# Tuning a nanobody against an IclR family regulator

The target is an IclR family transcriptional regulator from Streptomycetaceae. The binding site combines an exposed hydrophobic strand surface with neighbouring loops and arginine-bearing helices.

Target sequence: MSTASRGREDGLLGSGGPGGGPFGTLRRALRLLEAVDRRPDGATLAELARELTLPQEQVRLLAEELETEGYLVGLDGGWALGGAFTLLGTQHREPMVRARLHHRLEELREELGAAVYFSRYHDGELSVEAVCADEQAPAVHEWADFRATAHASAIGKCLLAQLDHDARLDHLARHPAARLTARTITETDRLLHRLDRQPATVPVLDLQEYSMDTVCAAVPIVAGSTVGCLATSLPVAQAHRLREAAELLAARATPLMLAMAV

The starting binder is a 120-residue nanobody: QVQLQESGGGLVQAGGSLRLSCAASGSIGYIFREGWYRQAPGKQRELVAAILSDGRPLYANSVKGRFTISRDNAANTVYLQMNSLKPEDTAVYYCNVITVDDDDNLDLYWGQGTQVTVSS

Structure prediction before any mutation:
């Protein structure tokens, strides 16, 4: 790549200033990236040369190599940070955020004594992103595909309630409301009316609508640029615990959202 | 508001029977579930029997075949018929009603409890 073809460019950049040792070119490239990062609208060649105290021709060569590698992108008269710079940071951030999410959900599961779920709605579909459960607090058995049955679950109804009217209609056209139990709401107008009426301060419930064996509650949570929800489930024999579990879930939603902010 | 009045507890010899009653009064929303729970000294409250929203009974394994839950819709009363009682059935028995309104507000109502004591 460029280092193989330019591996001995020290002569072009060497001896001209501080850091003329074997890593001078590397240090200058890093300083160049930092200088561009400080300028939200991008940086001109003249600005960079002045800030770095380097000849304009030398800055141009460095910037062109960084542009070739994707760390800079050319503008009229200058450069801004390129996509490779952004992608580099996100690769480590995603695993750390996911690990932090799982840790917080596990703490909540222990506090509730019940299974806990984090879910998102993006690209027109529901996705269960994390589940924390154990033998004494088992997760809901997915006997019907959660993606296709959002109308019947606390998770799904909570996510749909956060969409605008057109997005709700689009979802229900792609996923017709099947009857899963005698309690499932299957009429589109009735479901939409229920979602419109849902008070913002009241957790969304699933009382045997998805399965006769479970009761669930969900609360909305902002997940980056997409809608999300935090949910819990209990066996129907423990339905007497659902109100308290839902209240705790709501109380923990804001701290969880803050812990996930990046 | 829903008020629950329990009756039918007491002292009985092992092998005997008791019938608990729970009469509900007041402004009742949609009933999701009605049931009986019990709590023995030093133990956690546990479900004994419930009538699910579709009318099916649910029983704890420890009471299956001995206890029967039923509902009298006209009297707004839930009964627990307890047969073949054992000393380990000794507990305070609580009636529980779970309601849900049109806005998904859950309300839980508990009776004051009635003591059942089974002598050996």
């Amino acid at each position: 790549m460029s280092t193989a073809s330019r591996g001995r460019e020290d002569g072009l950049l060497g001896s001209g200033g501080p850091g003329g040792g074997p890593f001078g070119t590397l240090r200058r490239a890093l300083r160049l990236l930092e200088a561009v990062d400080r300028r939200p609208d991008g940086a001109t060649l003249a600005e960079l040369a002045r800030e770095l105290t380097l000849p304009q021709e030398q800055v141009r060569l460095l910037a062109e190599e960084l542009e070739t590698e994707g760390y800079l992108v050319g503008l009229d008269g200058g450069w801004a940070l390129g996509g490779a710079f952004t992608l580099l940071g996100t690769q480590h951030r995603e695993p750390m955020v996911r690990a932090r999410l799982h840790h917080r959900l596990e703490e909540l599961r222990e506090e509730l004594g019940a299974a806990v779920y984090f879910s998102r709605y993006h690209d027109g579909e529901l996705s269960v992103e994390a589940v924390c459960a154990d033998e004494q607090a088992p997760a809901v058995h997915e006997w019907a595909d959660f993606r296709a049955t959002a109308h019947a679950s606390a998770i799904g109804k909570c996510l749909l309630a956060q969409l605008d009217h057109d997005a709700r209609l689009d979802h229900l056209a792609r996923h017709p409301a099947a009857r899963l139990t005698a309690r499932t709401i299957t009429e589109t107008d009735r479901l939409l009316h229920r979602l419109d009426r849902q008070p913002a301060t009241v957790p969304v419930l699933d009382l045997q609508e998805y399965s006769m064996d479970t009761v669930c509650a969900a609360v909305p949570i902002v997940a980056g640029s997409t809608v999300g929800c935090l949910a819990t489930s209990l066996p129907v024999a423990q339905a007497h615990r659902l109100r308290e579990a839902a209240e705790l879930l709501a109380a923990r939603a804001t701290p969880l959202m803050l812990a996930m902010a990046v | 508001q829903v008020q629950l009045q329990e009756s039918g507890g007491g002292l009985v010899q092992a092998g005997g029977s008791l019938r608990l009653s729970c009469a509900a009064s007041g402004s009742i929303g949609y009933i999701f579930r009605e049931g009986w729970y019990r709590q023995a000294p030093g133990k956690q409250r546990e479900l004994v029997a419930a009538i699910l929203s579709d009318g099916r009974p649910l029983y704890a394994n420890s009471v299956k075949g001995r206890f029967t839950i039923s509902r009298d819709n006209a009297a707004n009363t839930v009964y627990l018929q307890m047969n073949s009682l054992k000393p380990e059935d000794t507990a305070v028995y609580y009636c529980n009603v779970i309601t849900v309104d049109d806005d998904d507000n859950l309300d839980l109502y508990w009776g004051q409890g009635t003591q059942v004591t089974v002598s050996s």

Numbering runs sequentially along each chain, with no antibody scheme. All structures and binding outcomes here are computed, not measured. Each mutant is built on the best design so far, the baseline, and compared with it.

## CDR1 and its neighbouring loops

The Phe32→Ile/Asp54→Tyr variant is predicted to bind far less tightly than the starting design. The binder's Phe32 rests against target Arg183, Leu207, Gln208 and Val215, while Asp54 only grazes target Met212. The mutant has no reliable pose. Isoleucine may cover that patch less well than a flat ring, but Tyr54 could also be responsible.

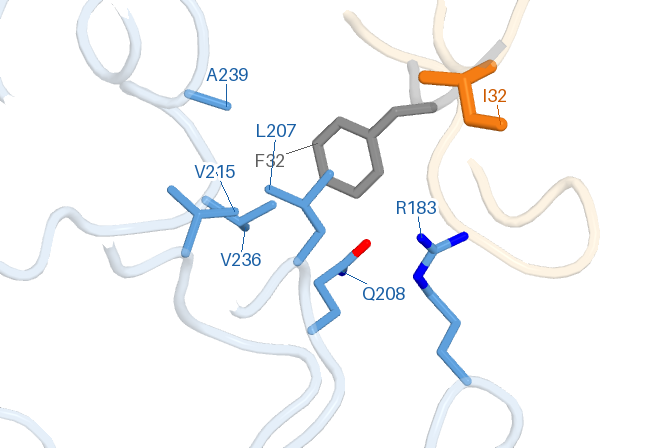
Phe32→Ile overlaid on the baseline pose near target Leu207, Gln208 and Val215, with the old side chain gray, the new one orange and target residues blue. Dashes in these pictures mark polar contacts in a single prediction; some don't hold up in repeat predictions, and the text doesn't count them.

Applied to this binder, Phe32→Trp/Asp104→Gly/Leu108→Asn is predicted to be highly detrimental. Again the model cannot place the binder convincingly. Besides enlarging the ring at 32, the mutations remove Asp104, which forms a salt bridge with target Arg194 and a hydrogen bond to the Leu205 backbone, and Leu108, which lies against target His240 and Arg243.

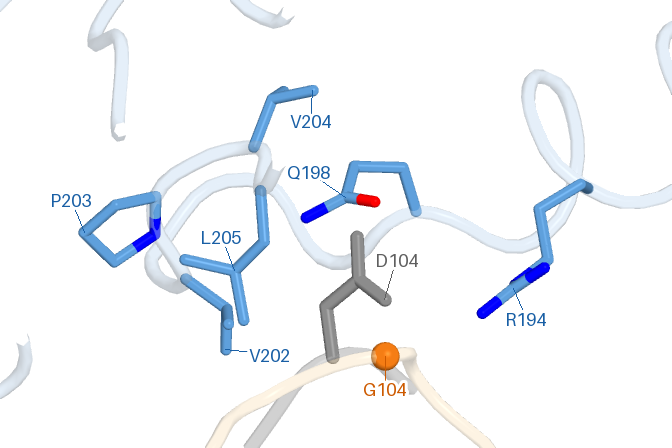
Asp104→Gly overlaid on the baseline pose near target Arg194 and Leu205.

## CDR2 and CDR3 along the target's arginines

Against the target, Leu52→Ile/Asp54→Val/Asp107→Tyr performs worse than the baseline in the model. Ile52 remains marginal, and Val54 gains contact with target Arg183 and Met212. Tyr107, however, gives up the salt bridge to target Arg243, and the binder's Leu108 slips off that arginine too. The added packing apparently does not cover these losses.

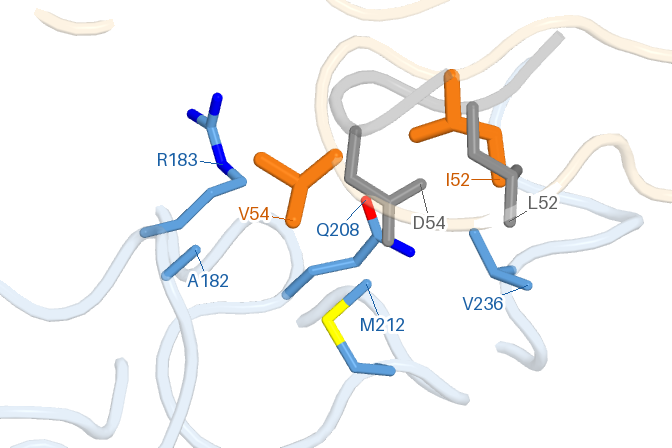
Asp54→Val and Leu52→Ile near target Arg183, Gln208 and Met212.

If the binder undergoes Asp104→Gly/Leu108→Asn, its complex is expected to form less readily. Gly104 loses the aspartate's bonds to target Arg194 and Leu205, while Asn108 trades hydrophobic contact for a hydrogen bond to the target's His240 backbone. The same pair fared much worse with Trp32 added, so tryptophan appears costly in this background.

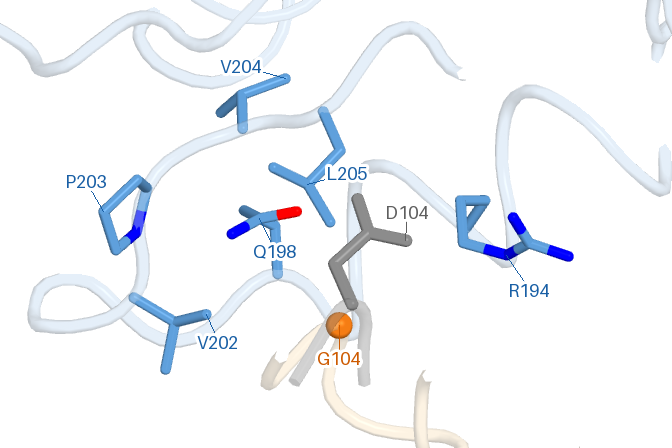
Asp104→Gly near target Arg194, Val202 and Leu205.

Evaluated computationally, Val100→Glu/Asp103→Met hurts binding. Glu100 keeps valine's contact with target Leu207 and adds a salt bridge to Arg183, but Met103 cannot maintain the one to Arg197. The binder's Asp104 also leaves target Leu205, pairing with Lys157 but approaching the like-charged Glu209. This rearrangement of CDR3 may outweigh the new charge pair.

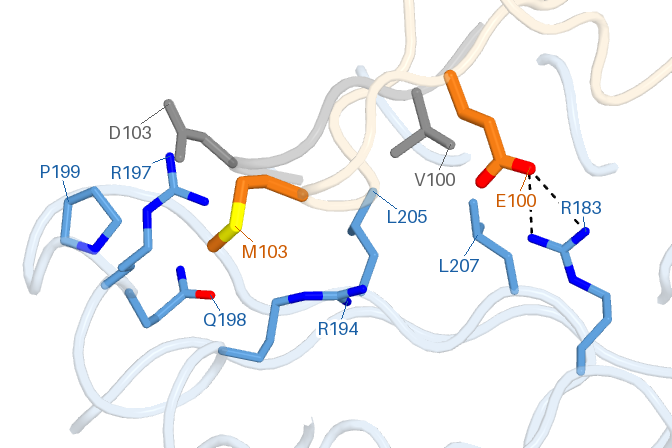
Asp103→Met and Val100→Glu near target Arg183, Arg197 and Leu207.

The Ser53→Asp/Asp102→Glu variant is predicted to bind more tightly, and it becomes the baseline. Both original residues only skim the target. Now Asp53 forms a salt bridge with target Arg183, and the longer Glu102 forms one with Arg197. Either or both could explain the gain, since they add complementary charge without sacrificing an established interaction.

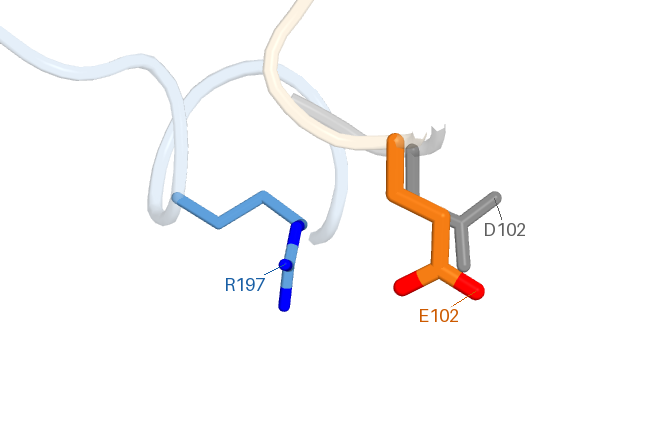
Asp102→Glu beside target Arg197.

## The hydrophobic surface around target Leu207

For Phe32→Asp/Leu52→Thr/Asp104→Leu/Asp107→Glu, the predicted effect is severely detrimental. No dependable pose emerges. Aspartate at 32 would put a charge against target Leu207 and Val215, which is usually expensive. The mutant also alters the residue touching target Gln208 and the partners of Arg194 and Arg243, so the cause is uncertain.

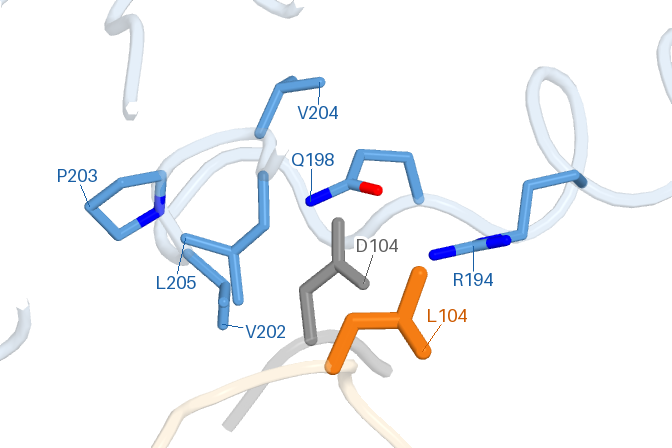
Asp104→Leu overlaid on the baseline pose near target Arg194 and Leu205.

Phe32→Met/Leu52→Ala/Leu106→Glu/Leu108→Ile is computed to perform worse than the baseline. The binder docks differently, with Met32 on target Arg179 and Thr181 and Ala52 just brushing Arg179. Glu106 abandons leucine's place against target Leu205, Leu242 and Arg243 for Met212 and the Ala182 backbone, and Ile108 finds no stable partner. Changing so many hydrophobic contacts together probably undermines the original pose.

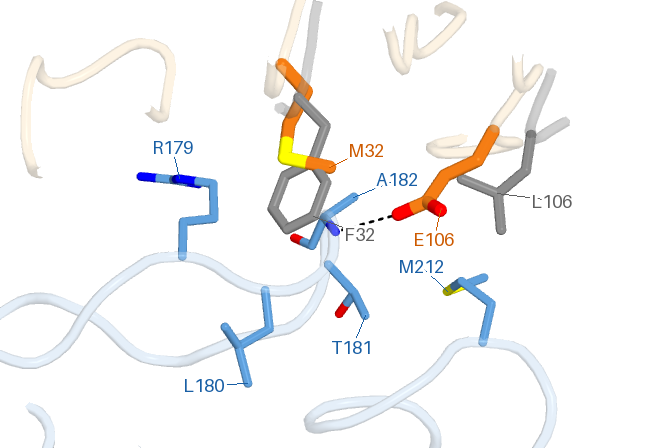
Phe32→Met and Leu106→Glu near target Arg179, Thr181, Ala182 and Met212, with the old binder overlaid on the new pose.

With Phe32→Asp/Arg33→Ser/Leu58→Phe, the complex is expected to form far less readily. The model settles on no trustworthy arrangement. The ring at 32 again gives way to a charge, the arginine that hydrogen-bonds to the target's Val236 backbone is gone, and position 58, previously peripheral, grows bulkier. Asp32 is a plausible culprit, though it is never tested alone.

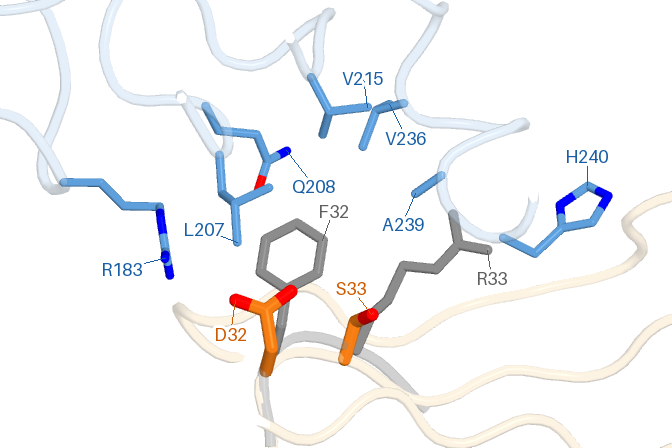
Phe32→Asp and Arg33→Ser overlaid on the baseline pose near target Leu207, Val215 and Val236.

In the calculations, Phe32→Trp/Arg56→Tyr/Asp104→Gly/Asn105→Arg helps binding, and all four mutations carry forward. Trp32 keeps target Leu207, Gln208 and Val215 and reaches Ala239. It leaves Arg183, which now touches the binder's Leu52 and pairs with Asp54. Tyr56 has no steady partner, Arg105 takes over the contact with target Val202, and Gly104 gives up the aspartate's bonds. Binder positions 98, 100 and 103 also lose contacts.

Trp32 and Gly104 both appeared in weaker mutants earlier, so their effect seems to depend on context. Here Asp53 and Glu102 are present and Leu108 is intact.

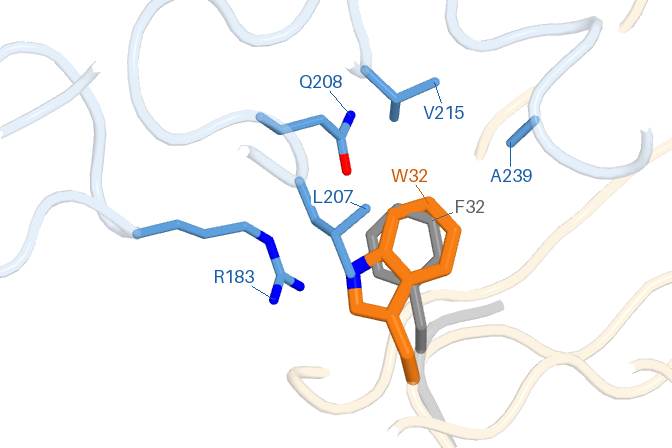
Phe32→Trp among target Arg183, Leu207, Gln208, Val215 and Ala239.

## Around target Arg183, Gln208 and Val236

The Leu52→Val/Asp54→Asn/Glu102→Leu/Asp107→Asn variant is predicted to bind much less tightly. It has no credible pose. The asparagines resemble the aspartates in shape but lack the charge that pairs with target Arg183 and Arg243. Val52 shortens another Arg183 contact, and Leu102 removes an acid that has no steady partner in this baseline. Losing so much negative charge at an arginine-rich site is a likely explanation.

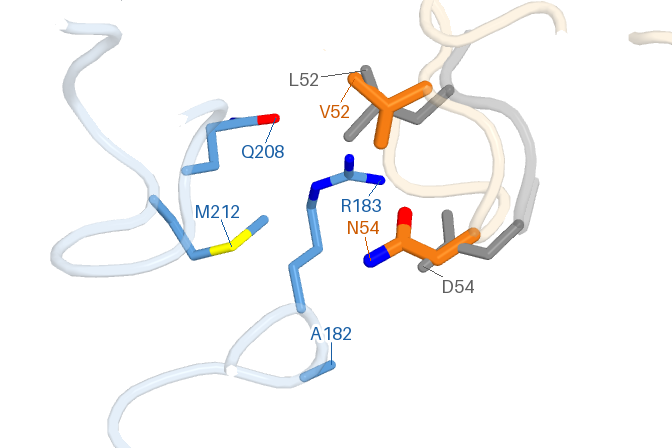
Leu52→Val and Asp54→Asn overlaid on the baseline pose near target Arg183 and Gln208.

Arg33→Gln/Glu34→Met/Leu52→Tyr/Leu108→Asn is predicted to be neutral. Gln33 loses the hydrogen bond to the target's Val236 backbone, position 34 stays out of contact, and Tyr52 touches Arg183 more lightly than leucine does. Asn108 leaves target Arg243 but stays against His240 and bonds to its backbone, perhaps offsetting the losses.

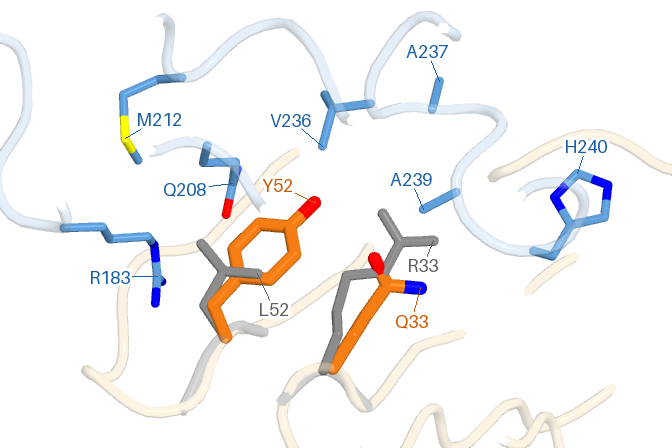
Leu52→Tyr and Arg33→Gln near target Arg183, Gln208, Val236 and Ala239.

Tyr30→Asp/Arg33→Gln/Leu52→Tyr outperforms the baseline in the model and replaces it. Gln33 again drops the Val236 bond, but Tyr52 now settles against target Gln208. The binder's Trp32 gains a hydrogen bond to that glutamine, and Val100 regains target Leu207. Position 30 makes no steady contact before or after. The difference from the previous mutant could come from Asp30, or from keeping Glu34 or Leu108.

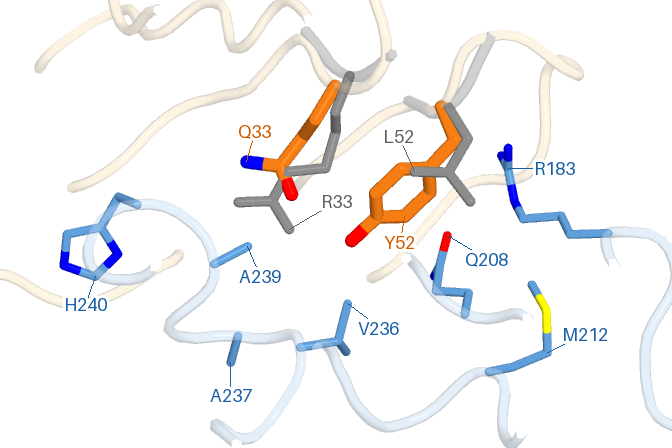
Leu52→Tyr and Arg33→Gln beside target Gln208, Val236 and Ala239.

## CDR3 and the edges of the site

Given Asp53→Ser/Tyr56→Asn/Leu106→Phe/Leu108→Phe, the complex is expected to form much less readily. Ser53 reduces the salt bridge with target Arg183 to a hydrogen bond, and Asn56 loses a faint touch on Met212. Both phenylalanines keep the leucines' partners, with Phe108 adding target Ala239. The lost charge or the extra bulk may matter, but the contacts do not explain so large a drop.

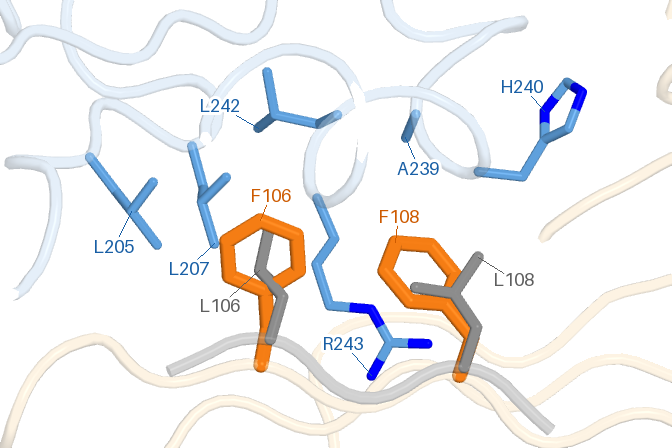
Leu106→Phe and Leu108→Phe near target Leu205, His240, Leu242 and Arg243.

As modelled, Tyr52→Phe/Tyr56→Ser/Glu102→Trp/Gly104→Ala neither helps nor hurts binding, so the baseline stays. Phe52 shifts from target Gln208 to Val236, and Ser56 makes no lasting contact. Trp102 forfeits the salt bridge to target Arg197, while Ala104 sits more closely on Leu205. Modest packing gains may balance the lost charge pair.

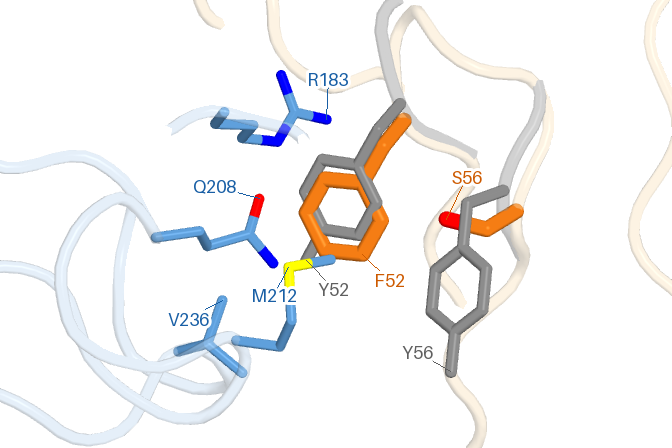
Tyr52→Phe and Tyr56→Ser near target Gln208, Met212 and Val236.

The Leu58→Arg/Asp103→Glu/Gly104→Ser/Asp107→Gly variant is predicted to bind about as tightly as the baseline. Arg58, replacing a peripheral leucine, pairs with target Asp213 and bonds to the Met212 backbone, while Ser104 hydrogen-bonds to Gln198. Meanwhile Glu103 and Gly107 lose the salt bridges to target Arg197 and Arg243, and the binder's Trp32 loses its bond to Gln208. The gains and losses seem to cancel.

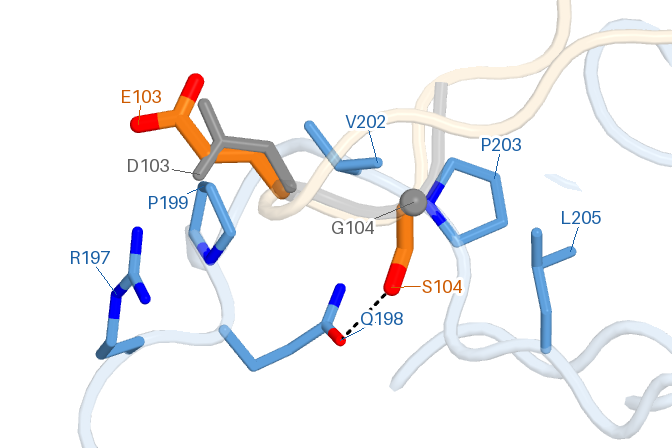
Asp103→Glu and Gly104→Ser near target Arg197, Gln198, Pro199 and Leu205.

## The resulting interface

The best design carries Tyr30→Asp/Phe32→Trp/Arg33→Gln/Leu52→Tyr/Ser53→Asp/Arg56→Tyr/Asp102→Glu/Asp104→Gly/Asn105→Arg. It is predicted to bind far better than the starting nanobody, with a confidently modelled interface.

Its sequence: QVQLQESGGGLVQAGGSLRLSCAASGSIGDIWQEGWYRQAPGKQRELVAAIYDDGYPLYANSVKGRFTISRDNAANTVYLQMNSLKPEDTAVYYCNVITVDEDGRLDLYWGQGTQVTVSS

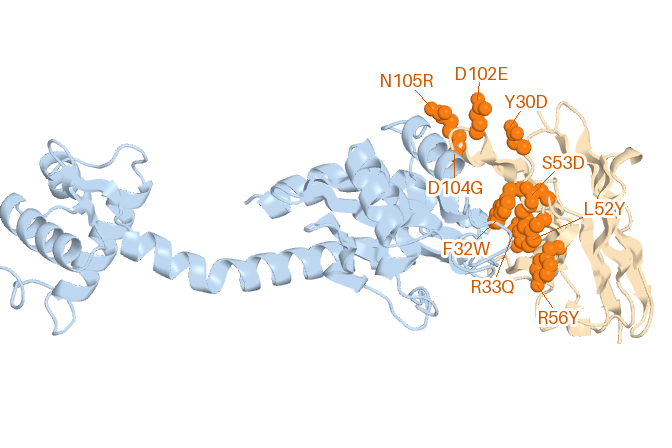
The whole final complex, with the target pale blue, the binder pale orange and side chains that differ from the start as orange spheres.

The predictions favor a hydrophobic centre bordered by acids, although every mutant combines several mutations and single-position preferences remain inferences. At the centre, an aromatic residue at binder position 32 covers target Leu207, Gln208 and Val215, supported by Tyr52 and Val100. Leu106 fits against target Leu205, Leu242 and Arg243, while Leu108 and the framework's Tyr37 and Trp110 surround His240.

Around that centre, the binder's Asp53 and Asp54 meet target Arg183, Glu102 and Asp103 meet Arg197, and Asp107 meets Arg243. Some of these pairs appear replaceable when other contacts compensate, and positions 56 and 104 tolerate several side chains.

The predictions argue against losing the ring at 32, especially to a charge, and against neutralizing several acids at once. Replacing both CDR3 leucines together also accompanies weaker predicted binding, even when the contacts look preserved.